# Substitutions in a nanobody designed against a BamD-like protein

The target was an outer membrane lipoprotein BamD-like domain-containing protein from unclassified Elusimicrobiota, possibly a single domain of it.

Target sequence: MKKLIVLVLIFGGLWSYASRRFNFSDILAYAKKHQSSSWAPKVVYSVGLVYYQRAEYAKSQEAFTQLLTDYPTGQYTPKALLRLSEVAEETRDFEAARTALSRFFEEYPDHPDIQLAQKRYELVRNH

Starting nanobody: QVQLQESGGGLVQAGGSLRLSCAASERTLRIIEEGWFRQAPGREREFLAQIFARPGLKYYAESVKDRTTISRDNAKNTVYLEMNNLNADDTGIYFCAARVYDSSHFFDLEEYWGQGTQVTVSS

The site was largely helical, running from target Thr65, Leu68 and Thr69 past Arg103, Phe105 and Glu106 to Tyr121 and Arg125. All structures and binding effects described here were computed, and none was measured. Numbering is sequential along each chain, with no antibody scheme, and residues belong to the nanobody unless marked as the target's. Each variant was compared with its parent, the best design up to that point.

## P55S/R99Y/Y101F

P55S/R99Y/Y101F was predicted to impair binding. In the parent, Pro55 of CDR2 rested on target Phe105, while in CDR3 Arg99 grazed the surface and Tyr101 hydrogen-bonded to target Arg103. Phenylalanine cannot make that side-chain bond, but the variant could not be placed reliably, leaving the cause open.

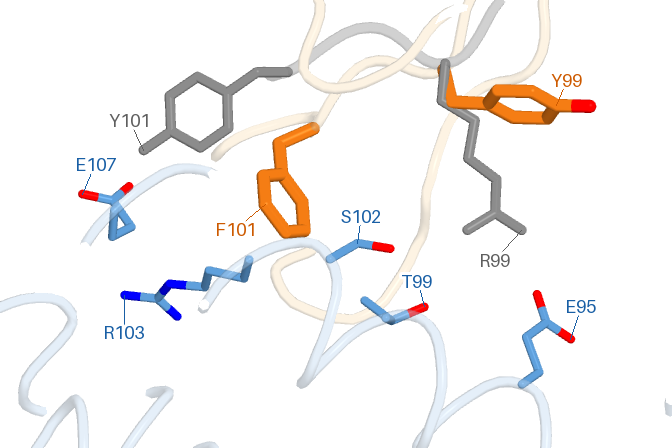
Y101F and R99Y near target Glu95, Thr99 and Arg103, with old side chains gray, new ones orange and target residues blue. Each close-up shows one of several predicted models, with close polar atoms joined by dashes; a bond that most other predictions lack is treated as absent in the text.

## F52M/R54S/Y101H

Predicted binding was weaker with F52M/R54S/Y101H. In CDR2, Phe52 had lain against target Ser102, Phe105 and Tyr121, and Arg54 had formed a salt bridge with target Glu106. Losing the ring and the charge may have mattered, as may changing Tyr101, but the new arrangement was uncertain.

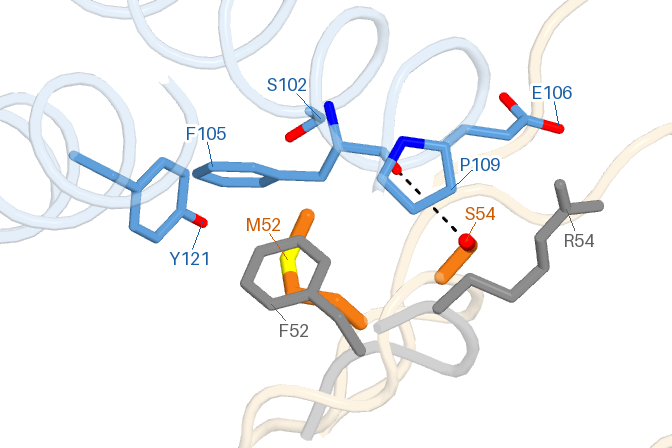
F52M and R54S near target Phe105, Glu106 and Tyr121.

## L57S/F107N/L109Q

The calculation disfavored L57S/F107N/L109Q and found no dependable binding mode. Three hydrophobic side chains became polar, probably weakening the packing of CDR2 Leu57 on target Phe105, CDR3 Phe107 on target Leu68, and CDR3 Leu109 on target Thr99.

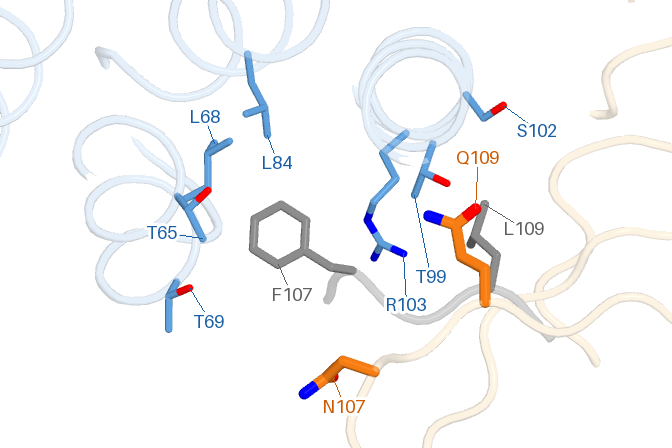
F107N and L109Q, overlaid on the parent's pose, near target Leu68, Thr69 and Thr99.

## E33F/R54T/Y59N

E33F/R54T/Y59N gave weaker predicted binding. It removed the CDR1 carboxylate that bonded to target Ser102, the charge facing target Glu106, and the CDR2 ring covering target Tyr121 and Arg125. Without a settled model, these effects could not be separated.

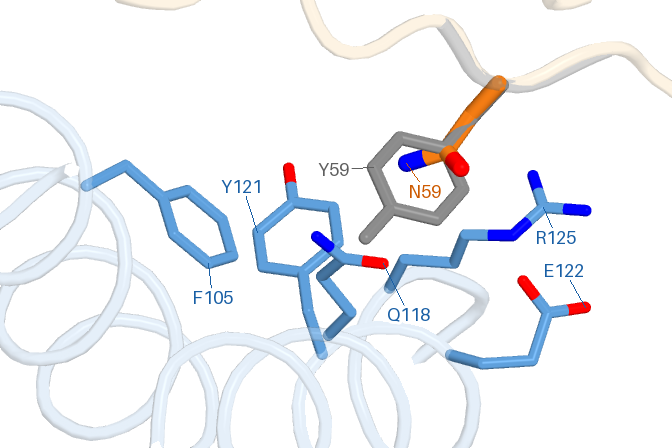
Y59N, overlaid on the parent's pose, near target Tyr121 and Arg125.

## Y101F/F106H/F107V

Y101F/F106H/F107V left predicted binding about the same and was not kept. Phe101 lost the hydrogen bond to target Arg103 but still leaned on it, His106 retained only a backbone bond to that arginine, and Val107 scarcely reached the target. This suggested that the original CDR3 aromatics were replaceable.

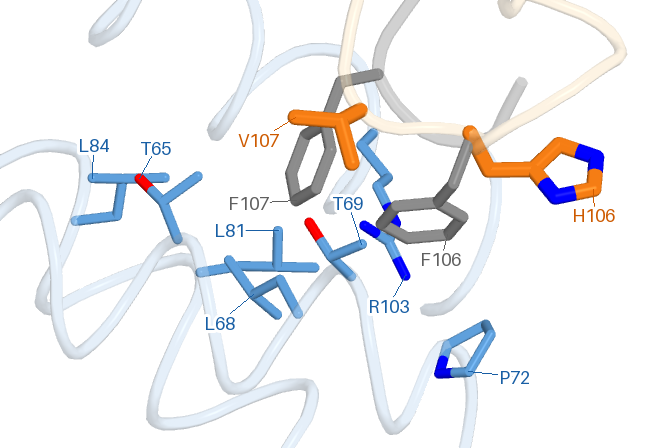
F107V and F106H near target Leu68, Pro72 and Arg103.

## E33S/R54K/F107L

E33S/R54K/F107L was predicted to impair binding, and its position on the target was unresolved. Lysine preserved the charge at 54 and leucine the hydrophobicity at 107, whereas serine may have been too short to replace Glu33 at target Ser102.

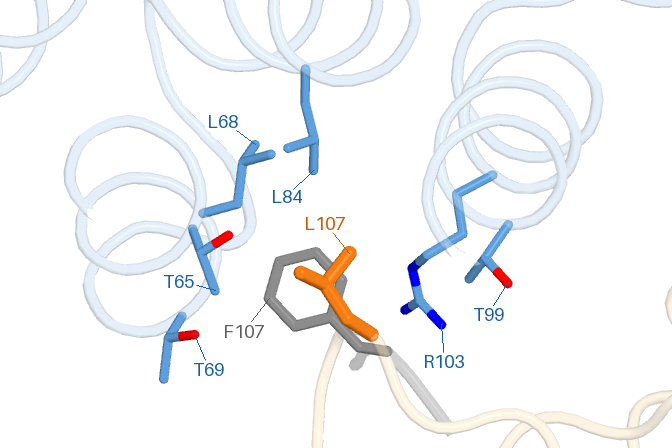
F107L near target Thr65, Leu68 and Leu84.

## R30N/L57V/F106V

R30N/L57V/F106V was disfavored by the calculation. It removed a CDR1 salt bridge to target Glu106 and shortened the side chains that had met target Phe105 and Pro72. The modelled complex was too uncertain to show which change mattered.

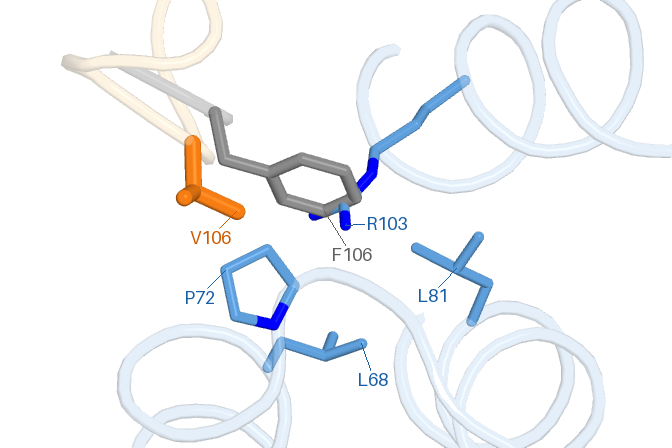
F106V near target Leu68, Pro72 and Arg103.

## I32L/R99I/L109P

Predicted binding weakened with I32L/R99I/L109P, and no clear orientation emerged. Ile32 of CDR1 had touched target Glu106, and Leu109 target Thr99. Removing the charge of Arg99, or constraining the backbone with proline, might have disturbed CDR3.

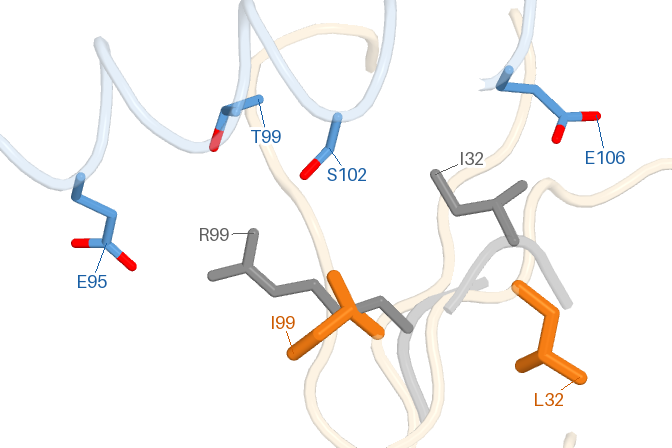
I32L and R99I, overlaid on the parent's pose, near target Glu95, Thr99 and Glu106.

## R54K/Y59K/R99N

R54K/Y59K/R99N was predicted to impair binding. It exchanged the Tyr59 ring for a positive charge beside target Arg125, a plausible source of repulsion, and neutralized position 99. No trustworthy geometry was available to check this, and the starting design remained the parent.

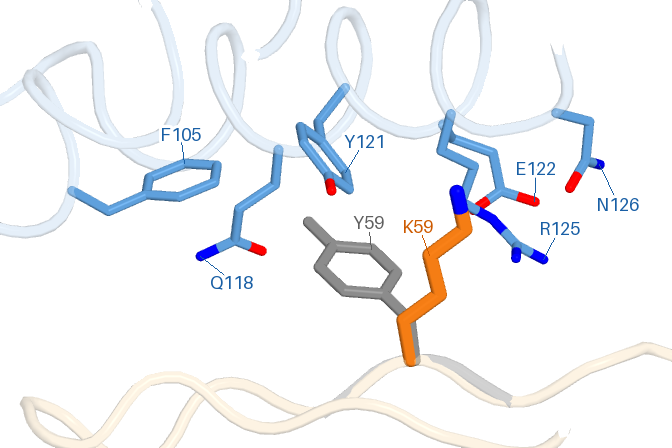
Y59K near target Tyr121, Glu122 and Arg125.

## Y101L

Y101L was predicted to improve binding and was carried forward. Leucine gave up the tyrosine's hydrogen bond to target Arg103 but still packed against it. The bond was apparently dispensable, and leucine may have suited the arginine's aliphatic stem, although the contacts alone did not explain the gain.

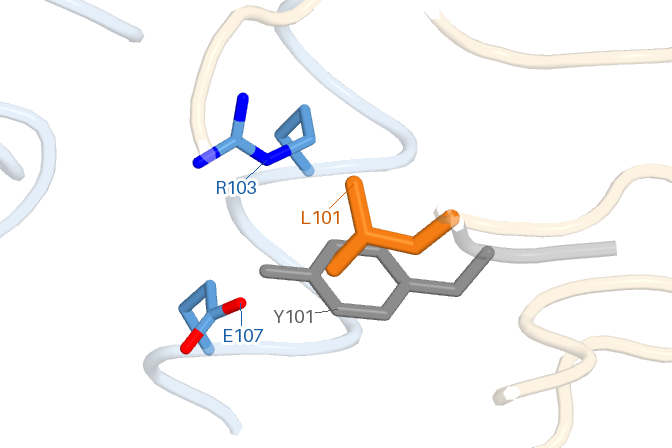
Y101L near target Arg103 and Glu107.

## A53G/L57P/L101H

Predicted binding was much weaker with A53G/L57P/L101H, which could not be positioned with confidence. Ala53 had only brushed target Glu106, but glycine and proline could have reshaped CDR2 and pulled position 57 off target Phe105 and Gln118. Histidine also put a polar ring in place of the leucine on target Arg103.

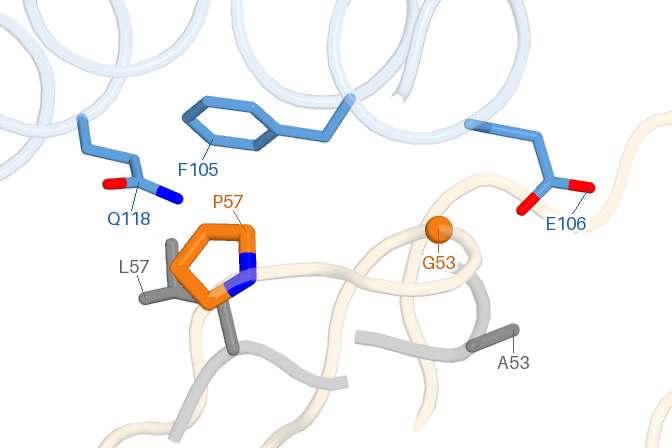
L57P and A53G near target Phe105, Glu106 and Gln118.

## P55S/F107L

The calculation favored P55S/F107L, which became the parent. Phe107 had by now packed only on target Thr65, while Leu107 also reached target Leu68 and Leu84, suggesting a better fit among aliphatic side chains. Ser55 maintained the contact with target Phe105, and Gln50 gained packing on target Tyr121. Both substitutions had appeared in disfavored variants, where their companions or the earlier parent may have been responsible.

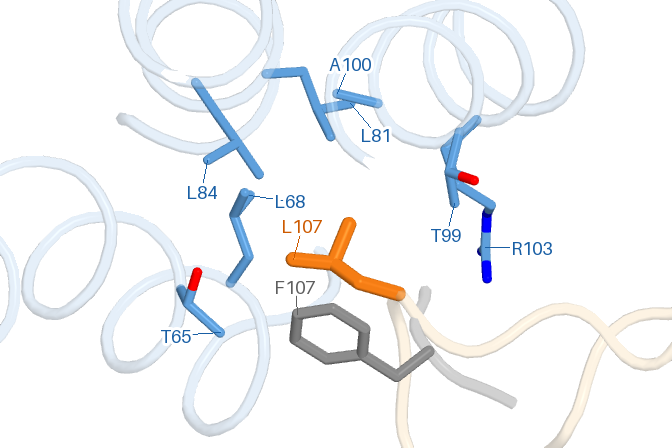
F107L near target Thr65, Leu68 and Leu84.

## A53M/L57F/D108T

A53M/L57F/D108T gave stronger predicted binding and was retained. Phe57 kept the leucine's contacts with target Phe105 and Gln118 and added target Ile114, consistent with a larger ring covering more hydrophobic surface. Positions 53 and 108 made no persistent contact before or after, though indirect effects remained possible. Phe47 and Gln50 took over from Tyr59 at target Arg125, and Ser55 left target Phe105.

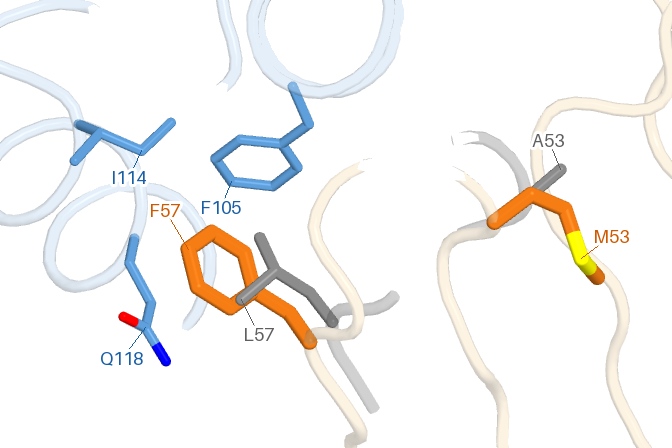
L57F and A53M near target Phe105, Ile114 and Gln118.

## R54K/R99E/H105N

R54K/R99E/H105N was strongly disfavored by the calculation. In this parent, Arg99 formed a salt bridge with target Glu95 and a hydrogen bond with target Thr99; Glu99 paired with target Arg98 instead. Lys54 lost the arginine's bond to the backbone of target Glu106, and position 105 stayed out of contact. Glu33 also released target Ser102 and Phe106 lost packing, suggesting a wider disturbance.

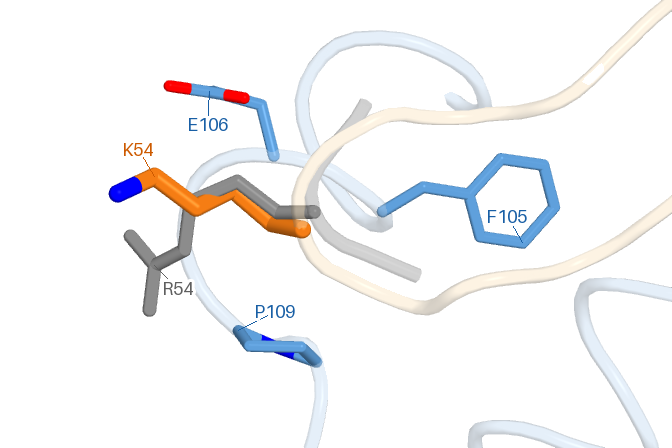
R54K near target Phe105, Glu106 and Pro109.

## I32Y/H105N/F106P

I32Y/H105N/F106P was predicted to improve binding and became the parent. Ile32 had touched target Ser102 and Glu106; the longer Tyr32 lay across target Arg103, Glu106 and Glu107, hydrogen-bonding to the last. Pro106 traded the phenylalanine's broad packing for target Thr69 but kept the backbone bond to target Arg103, and Asn105 made no lasting contact. Met53 and Arg54 gained backbone bonds to target Glu106 as Arg30 lost its salt bridge there. The gain could not be assigned to any one substitution.

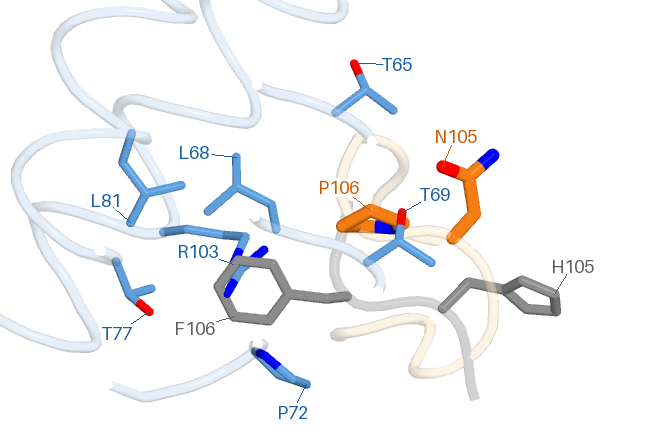
F106P and H105N near target Thr69, Pro72 and Arg103.

## I31D/R54K/S103P

Predicted binding was essentially unchanged by I31D/R54K/S103P, and the parent stood. Positions 31 and 103 remained clear of the target. Lys54 reproduced the arginine's packing and backbone bond at target Glu106, which probably explained why it was tolerated here.

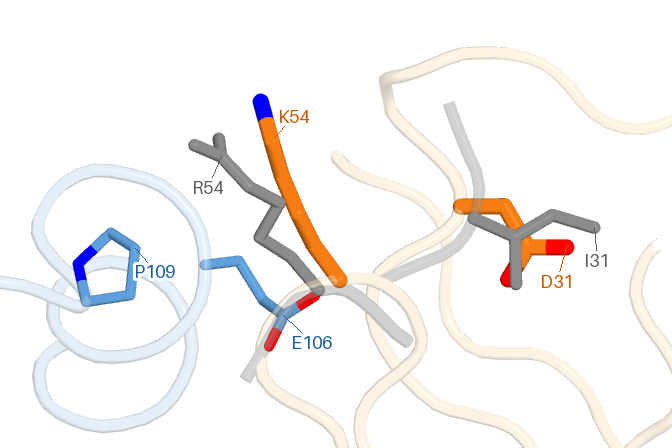
R54K and I31D near target Glu106 and Pro109.

## R99E

R99E alone was predicted to impair binding greatly. Neither side chain touched the target consistently, yet the bonds from Glu33 to target Ser102 and from Pro106 to target Arg103 disappeared, despite new contacts at target Tyr121 and Arg125. Arg99 may have supported the loop arrangement or complemented nearby acidic residues, consistent with every variant that replaced it being disfavored.

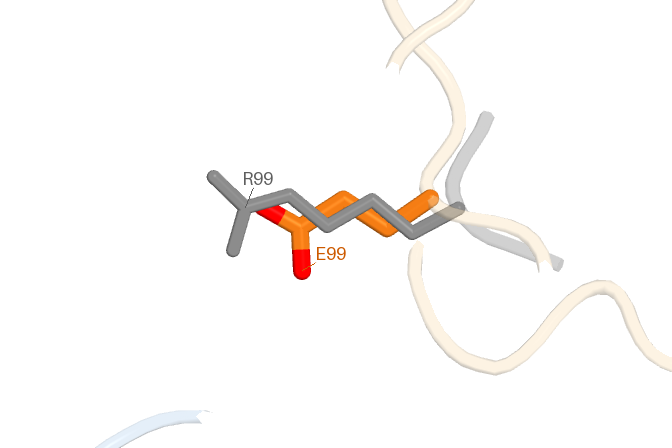
Close-up of R99E, with no target residue near enough to be drawn.

## Y32D/E33D/L109V

Y32D/E33D/L109V gave far weaker predicted binding. Asp32 lost the tyrosine's packing and hydrogen bond and put a negative charge next to target Glu106, a likely repulsion. The shorter Asp33 hardly reached target Ser102, and Val109 met target Glu95 in place of Thr99. A new salt bridge from Arg54 to target Glu106 evidently did not compensate.

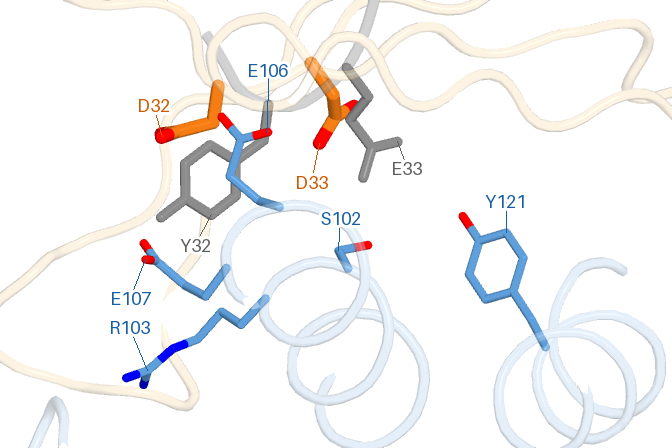
Y32D and E33D near target Ser102, Glu106 and Glu107.

## The final design and what the predictions favored

The best design carried I32Y/A53M/P55S/L57F/Y101L/H105N/F106P/F107L/D108T. Its predicted binding was far stronger than that of the starting nanobody, and its interface was modelled with confidence.

Final nanobody: QVQLQESGGGLVQAGGSLRLSCAASERTLRIYEEGWFRQAPGREREFLAQIFMRSGFKYYAESVKDRTTISRDNAKNTVYLEMNNLNADDTGIYFCAARVLDSSNPLTLEEYWGQGTQVTVSS

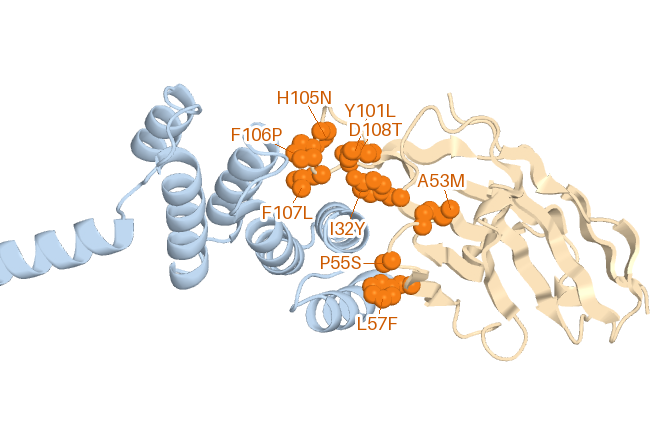
The final complex, with the target pale blue, the nanobody pale orange and side chains that differ from the start as orange spheres.

The predictions favored aromatic side chains at 52, 57 and 59 over the surface formed by target Phe105, Ile114, Gln118 and Tyr121. Target Glu106 was held by hydrogen bonds from the backbone of residues 53–55 and the Ser55 side chain, with either arginine or lysine tolerated at 54. In CDR1, the favored pair was Tyr32, reaching target Glu107, and Glu33, long enough to bond to target Ser102.

In CDR3, the calculation favored leucine at 101, at 107 against target Thr65 and Leu84, and at 109 against target Thr99. Position 106 supplied a backbone bond to target Arg103 and did not need an aromatic ring. Arg99 was best kept, even without a steady contact.

The clearest thing to avoid was glutamate at 99, which was disfavored on its own. Acid at 32, shorter side chains at 33, and small or polar replacements for the hydrophobic CDR2 residues at 52, 57 and 59 also accompanied weaker predicted binding, though only in combination with other substitutions.